Antibody variants against a Chloroflexota glutaredoxin domain

Our target is a glutaredoxin domain-containing protein from Chloroflexota. The site we are looking at is a helical surface and the loops beside it. Every structure and binding outcome here is a computed prediction, and none comes from an experiment.

Target sequence: MDRELVMYVRDSYCPGVALARDLLTRYQIPYREVSIDSDPANADRLKAWTHGYSVPTLILAHPGADTPYTDFLPRPTDRSIKGYDRGPMITEPNNRDLENWLHKNGFLDKPYSR

Starting antibody Fv: VH: QVQLVQSGAEVKKPGASVKVSCKASGYTFTDYFMHWVRQAPGQGLEWMGYINPAFGSTKYNEKFKGKATMTSDTSASTAYMELSSLRSDDTAVYYCARLSDVSAVILYWGQGTTVTVSS VL: DIVMTQSPSTLSASVGDRVTITCKASQSISSMLAWYQQKPGKAPKLLISDASTLQSGVPSRFSGSGSGTEFTLTISSLQPDDFATYFCQQYYSLSITFGQGTKLEIK

Here is the predicted structure of the unmutated complex.
């Protein structure tokens, strides 16, 4: 699997980011963080993708890349973007959404018992 | 709606321990941190730390490391905070608290548990 | 840790007065500041988030302003129900911190 998990974050405390960090650490899933506060390009991409600065946003990228490795679904028009599976991208997932997305994409093979 | 109900007041002697409970309802317990905040008599509020009920992971304010132990029972939707080696200056009201959905402000507070440590 | 300093510590005022409470942060917290009201024997109640956004059900006589390091809570015409202790709280950093409180007393 030649894909990297990248999480868009901000410098200020965000409970959603903290929860996602705990989940990824618990399952020992390698990932890289990019801050929208340290590089305007990261903020611009997130704004284009979510029509806001919604963190966490997780993507699957080619190694070292900060953009999705393949095409992704447009923002939904008839529901919240939160937890919506866009293929290589998911925004503001809850724990269940994130576990399912990781499993679907081959990053989580044996779900942790809750 | 969201409700946090804490265990009753406790009177303890120095050197004892106490375990305060906080039962949550009206939301998915494992989706949110549970925070603990203390207020000594006539004093301000001090953040003590939080637990992630999904995994049992914790973060403590450095001041309370070794004093407080935070745990949870997901089957009971209940968070716990244990205070060890009680001293008279541990006398305070202890609150459990949950943040808002949309920001990191504390929106939901338990009613508080008064712990009194006296010789 | 981000230190939050409130002033004054105690404020004596009469019904109908305009009162202002200040909160200063030791570093910029953007607008990530909340104000709480606490009455004796009760848990704190959120009044204002994001420096100036009134929580639902809070009377319009309460207002907040500021950004960066200096913030104010204003009560435009004090009512009997407003005599309480007020706390500010920053939520910019991982370690939540509160101001020491301002006790608003009847004169």
């Amino acid at each position: 699997m030649d894909r990297e998990l990248v999480m868009y974050v901000r410098d200020s405390y965000c409970p959603g980011v903290a929860l996602a960090r705990d989940l990824l650490t618990r399952y020992q899933i390698p990932y890289r963080e990019v801050s929208i506060d340290s590089d305007p390009a990261n903020a611009d991409r997130l704004k284009a993708w979510t029509h806001g600065y919604s963190v966490p946003t997780l993507i699957l990228a080619h190694p070292g890349a900060d953009t999705p490795y393949t095409d992704f679904l447009p923002r939904p028009t008839d529901r919240s973007i939160k937890g919506y599976d866009r293929g290589p991208m998911i925004t503001e997932p809850n724990n269940r959404d994130l576990e399912n997305w990781l499993h679907k994409n081959g990053f989580l093979d044996k779900p942790y018992s809750r | 709606q969201v409700q946090l109900v804490q265990s009753g007041a406790e009177v303890k002697k120095p050197g004892a321990s106490v375990k305060v409970s906080c039962k949550a309802s009206g939301y998915t317990f494992t989706d949110y941190f549970m925070h603990w905040v203390r207020q000594a008599p006539g004093q301000g509020l001090e953040w003590m730390g939080y637990i992630n009920p999904a995994f049992g992971s914790t973060k403590y304010n450095e001041k309370f490391k070794g004093k407080a132990t935070m745990t949870s029972d997901t089957s009971a939707s209940t968070a716990y905070m244990e205070l060890s080696s009680l001293r008279s200056d541990d006398t305070a009201v202890y609150y459990c608290a949950r943040l808002s959905d949309v920001s990191a402000v504390i929106l939901y507070w338990g009613q508080g548990t008064t712990v009194t440590v006296s010789s | 840790d981000i230190v939050m300093t409130q002033s004054p510590s105690t404020l004596s005022a009469s019904v109908g007065d305009r009162v202002t409470i200040t909160c200063k942060a030791s570093q910029s917290i953007s607008s990530m500041l909340a104000w709480y009201q606490q009455k004796p024997g009760k848990a704190p109640k959120l009044l204002i988030s994001d420096a100036s956004t009134l929580q639902s059900g809070v009377p319009s006589r309460f207002s907040g302003s500021g950004s960066g390091t200096e913030f104010t809570l204003t009560i435009s015409s004090l009512q009997p129900d407003d005599f309480a202790t007020y706390f500010c709280q920053q939520y910019y950093s991982l370690s939540i911190t509160f101001g020491q409180g301002t006790k608003l007393e009847i004169k």

H: and L: mark the antibody's heavy and light chains, and target residues have no prefix. Numbering runs sequentially along each chain, not by an antibody scheme.

At the start, the heavy chain covers the helix, with H:Leu99 and H:Ala104 against Pro15, H:Phe33 against Ala18 and Leu19, and CDR-H2 around Asp22. The light chain meets the loop residues Ser12 and Tyr13. Each step alters the best design so far, the reference, and is compared with it.

Step 1. We begin with H:F55R/L:Y91R, which comes out far behind in the prediction. In the reference, H:Phe55 of CDR-H2 lies against Asp22, Leu23 and Arg26, while L:Tyr91 of CDR-L3 only grazes Tyr13. The variant cannot be placed reliably. A positive charge near Arg26 may be unwelcome, but either swap could be responsible.

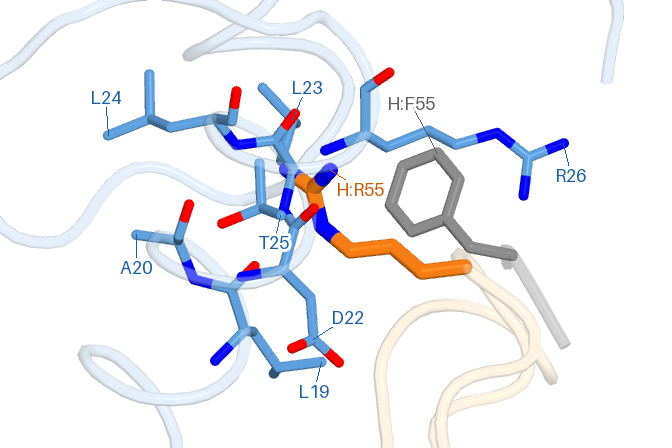
H:F55R is overlaid on the reference pose near Asp22, Leu23 and Arg26, with the old side chain gray, the new one orange and target residues blue. Each close-up shows one of several predicted models, with close polar atoms joined by dashes; the text goes by what most predictions agree on, which may be fewer bonds.

Step 2. H:F55E, made alone, also lands far behind. Glutamate replaces the ring that covers Asp22, Leu23 and Arg26, and no dependable pose emerges. The likely cost is lost nonpolar packing, perhaps compounded by repulsion from Asp22.

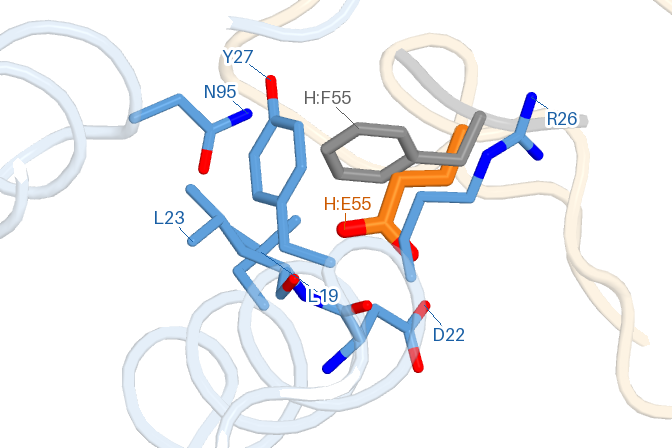
H:F55E is overlaid on the reference pose beside Asp22, Leu23 and Arg26.

Step 3. With L:Y92F, the design falls behind in the prediction. L:Tyr92 in CDR-L3 rests on Ser12 and shares a backbone-to-backbone hydrogen bond with Tyr13. Phenylalanine lacks only the hydroxyl, yet the pose becomes uncertain, suggesting that the extra reach or polarity matters.

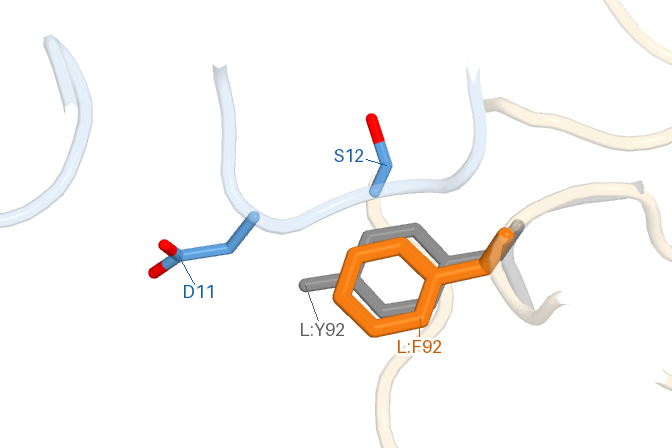
L:Y92F is shown with Asp11 and Ser12.

Step 4. With L:Y92W, the design comes out ahead and becomes the reference. Tryptophan keeps both the Ser12 contact and the backbone bond to Tyr13, and elsewhere H:Phe55 gains contact with Tyr27. A broader ring that still carries a polar group may fit this loop better.

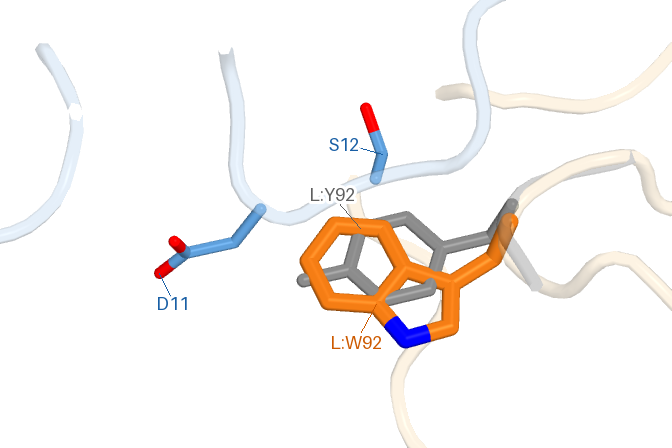
L:Y92W is shown with Asp11 and Ser12.

Step 5. L:S31D comes out level in the prediction, so we keep serine. Neither residue at this CDR-L1 position touches the target consistently. Elsewhere H:Phe55 picks up a backbone hydrogen bond to Arg26, with no evident benefit.

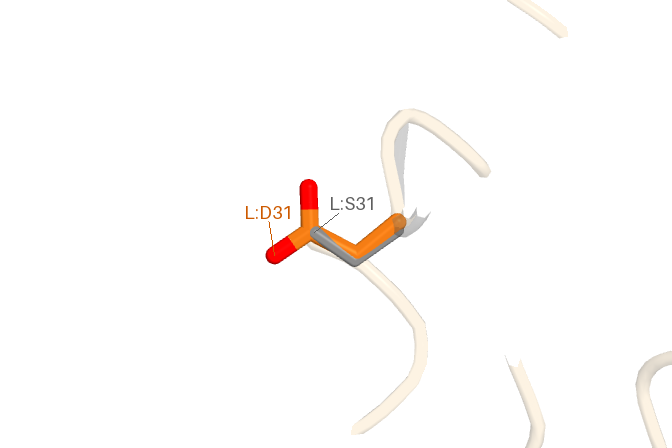
L:S31D appears with no target residue close enough to draw.

Step 6. H:F55M puts the design far behind the reference. Here the phenylalanine spans Asp22, Leu23, Arg26 and Tyr27, and with methionine there is no trustworthy pose. Since methionine is also nonpolar, this patch seems to need the flat, rigid shape of a ring as well.

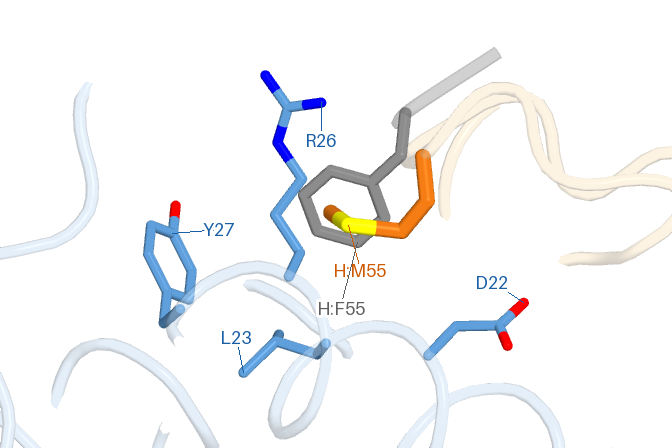
H:F55M is drawn among Asp22, Leu23, Arg26 and Tyr27.

Step 7. The swap H:V102L leaves the prediction about even and is not kept. Valine and leucine at this CDR-H3 position both merely brush Lys82, so the added carbon apparently finds little to pack against.

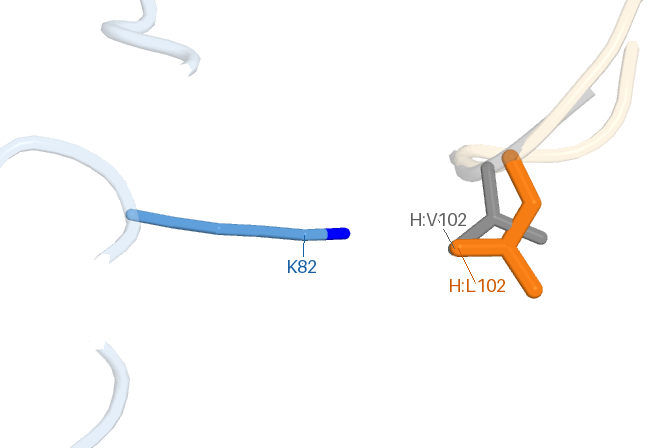
H:V102L is seen next to Lys82.

Step 8. The pair H:N52G/L:Y91F comes out far behind. Glycine removes the CDR-H2 amide that hydrogen-bonds to Asp22, while phenylalanine alters a residue at the fringe of Tyr13. The complex has no reliable pose. The lost bond is the likelier cause, though this step cannot separate the two.

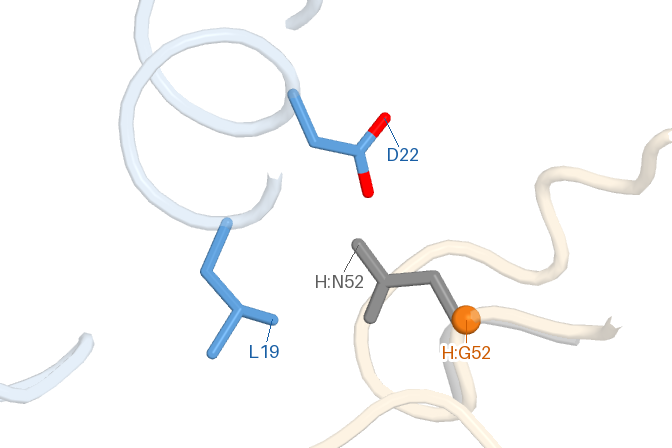
H:N52G is shown with Leu19 and Asp22.

Step 9. At the same positions, H:N52Y/L:Y91V finishes far behind too, again without a convincing pose. Tyrosine may be too bulky for the space where asparagine meets Asp22, but losing the light-chain ring near Tyr13 could also contribute.

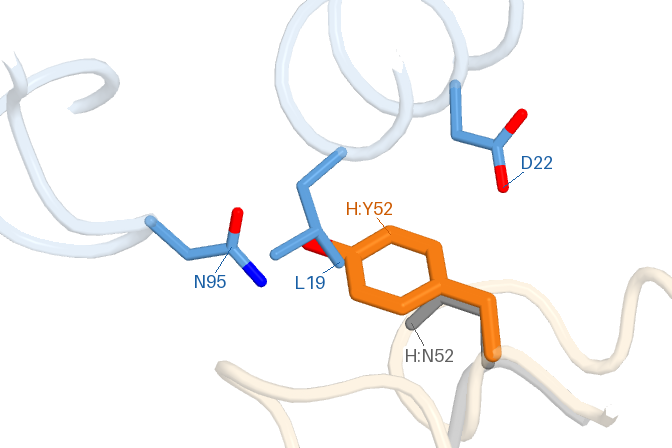
H:N52Y is overlaid on the reference pose near Leu19, Asp22 and Asn95.

Step 10. The pair H:S57T/L:L94K comes out far ahead in the prediction, and both swaps enter the reference. In CDR-H2, threonine preserves serine's hydrogen bond to Asp22, and its methyl group may steady the hydroxyl. In CDR-L3, lysine lies against Tyr13 as leucine does, offering a long carbon chain and a positive tip, both of which can suit an aromatic ring. The contact partners are unchanged, and we cannot divide the credit.

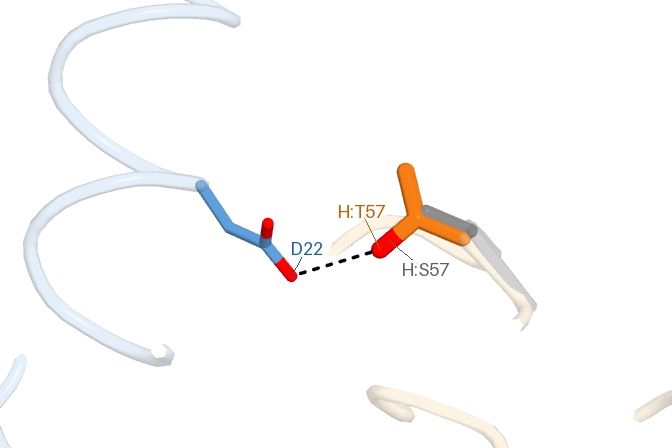
H:S57T is drawn beside Asp22.

Step 11. L:W92F/L:S93E comes out behind the new reference. Phenylalanine retains the Ser12 contact and the backbone bond to Tyr13, and glutamate, like serine, hardly reaches Tyr13. These contacts do not explain the drop. A cost from the smaller ring would fit steps 3 and 4, but the added charge may matter too.

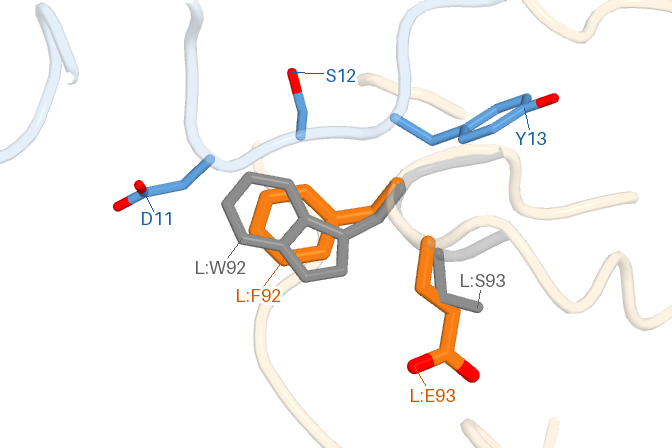
L:W92F/L:S93E is shown with Asp11, Ser12 and Tyr13.

Step 12. L:I96F moves the design ahead in the prediction, and we carry it forward. Isoleucine at this CDR-L3 position has no lasting contact with the target, whereas phenylalanine reaches Tyr13. That new aromatic packing plausibly accounts for the gain.

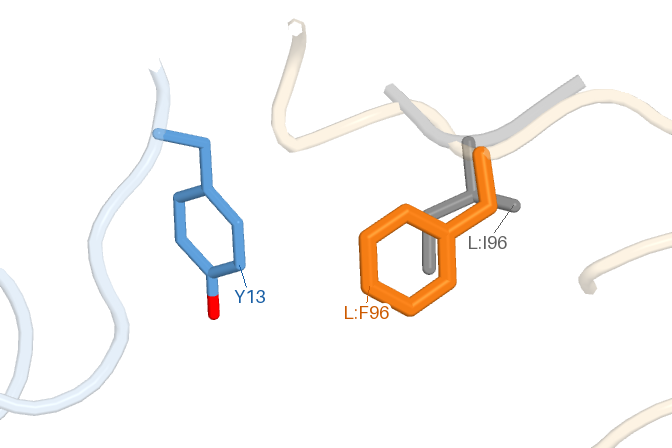
L:I96F is seen next to Tyr13.

Step 13. H:V102D comes out level, and valine stays. In this reference the valine has no persistent contact, while aspartate forms a salt bridge with Lys82. An exposed charge pair often gains little over being surrounded by water, which may be the case here.

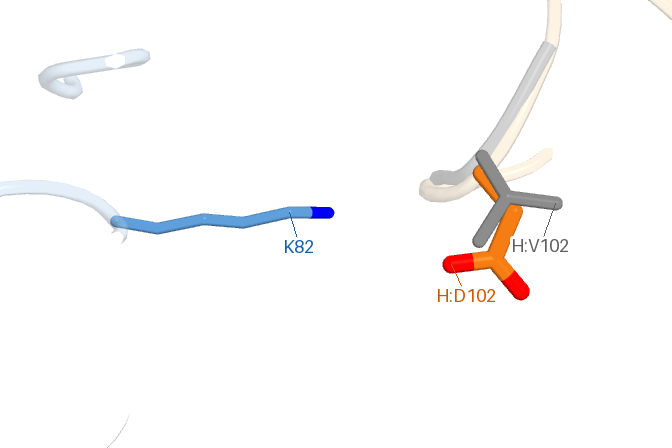
H:V102D is drawn beside Lys82.

Step 14. We return to L:S31D on the current reference, and it again finishes level and is set aside. Neither serine nor aspartate engages the target steadily, consistent with a position outside the interface.

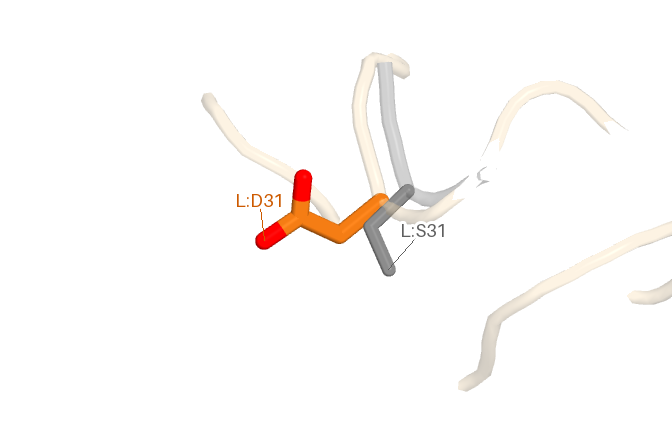
L:S31D is shown without any nearby target residue.

Step 15. H:N52L/H:L99G drops far behind in the prediction, with no credible pose. Leucine cannot reproduce asparagine's hydrogen bond to Asp22, and glycine removes the CDR-H3 side chain resting on Pro15. Either loss, or both, could be responsible.

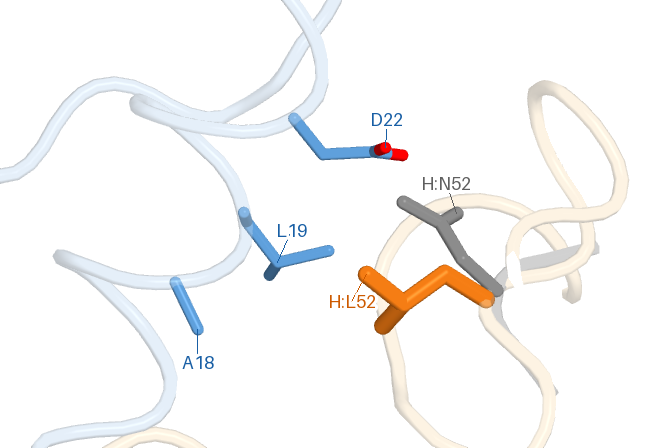
H:N52L is drawn among Ala18, Leu19 and Asp22.

Step 16. On its own, L:Y91F comes out about even, leaving the reference unchanged. Both rings only skim Tyr13, so the hydroxyl looks dispensable. This points toward H:N52G as the trouble in step 8, although the surrounding design has since changed.

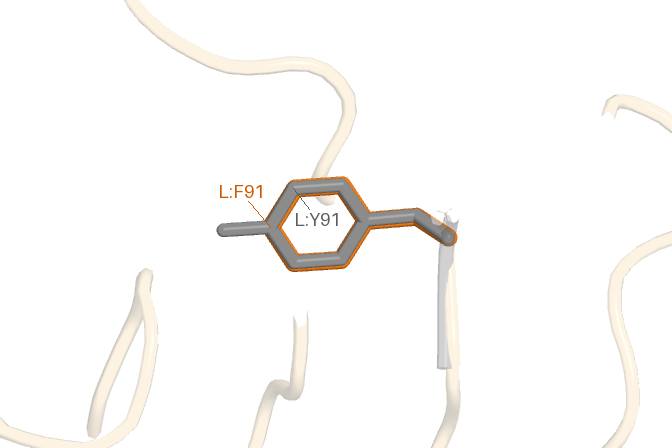
L:Y91F appears with no target residue close enough to draw.

Step 17. H:Y32I ends up level in the prediction and is not adopted. Either side chain at this CDR-H1 position makes only glancing contact with Leu19. Its neighbor H:Phe33 loses a contact with Pro15, at no apparent cost.

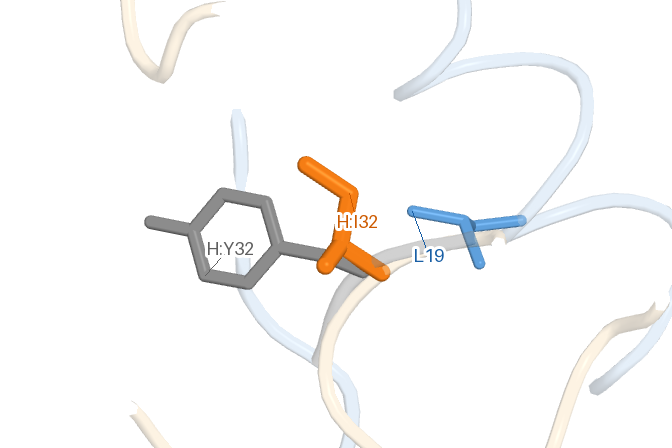
H:Y32I is seen next to Leu19.

The best design overall is the reference from step 12, carrying H:S57T/L:Y92W/L:L94K/L:I96F. It comes out far ahead of the start in the prediction, and its interface is modelled with confidence.

Final sequence: VH: QVQLVQSGAEVKKPGASVKVSCKASGYTFTDYFMHWVRQAPGQGLEWMGYINPAFGTTKYNEKFKGKATMTSDTSASTAYMELSSLRSDDTAVYYCARLSDVSAVILYWGQGTTVTVSS VL: DIVMTQSPSTLSASVGDRVTITCKASQSISSMLAWYQQKPGKAPKLLISDASTLQSGVPSRFSGSGSGTEFTLTISSLQPDDFATYFCQQYWSKSFTFGQGTKLEIK

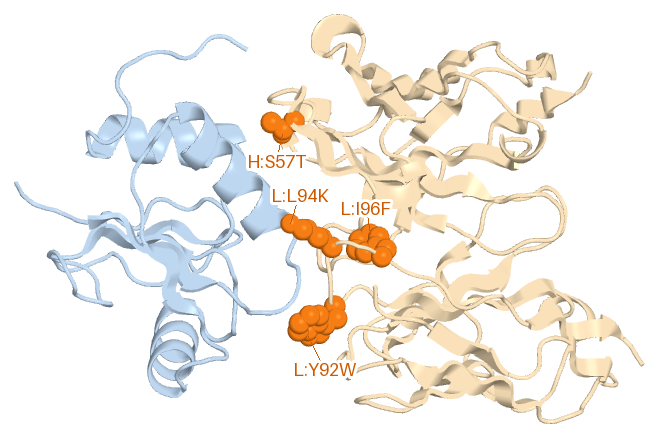
The whole final complex shows the target in pale blue and the antibody in pale orange, with side chains that differ from the start as orange spheres.

So what does this target want from a binder? Along the helix, the predictions favor nonpolar cover, with an aromatic ring at H:Phe55 against Asp22, Leu23 and Arg26. H:Phe33 lies over Pro15, Ala18 and Leu19, and H:Leu99 and H:Ala104 also meet Pro15, though none of these three is varied alone. Asp22 appears to prefer compact hydrogen-bond donors, here H:Asn52 and H:Thr57. Nearby, H:Thr30 makes a backbone hydrogen bond to Asn95.

At the loop, the predictions favor large rings: L:Trp92 on Ser12, with its backbone bonded to Tyr13, and L:Phe96 against Tyr13. L:Lys94 also rests on that tyrosine and is favored in combination with H:Thr57.

They argue against charged or flexible replacements for H:Phe55 and against phenylalanine in place of L:Trp92. They also suggest keeping H:Asn52, since every variant without it falls far behind, though always with a second swap present. Changes at the margins, even one that adds a salt bridge to Lys82, leave predicted binding about where it is.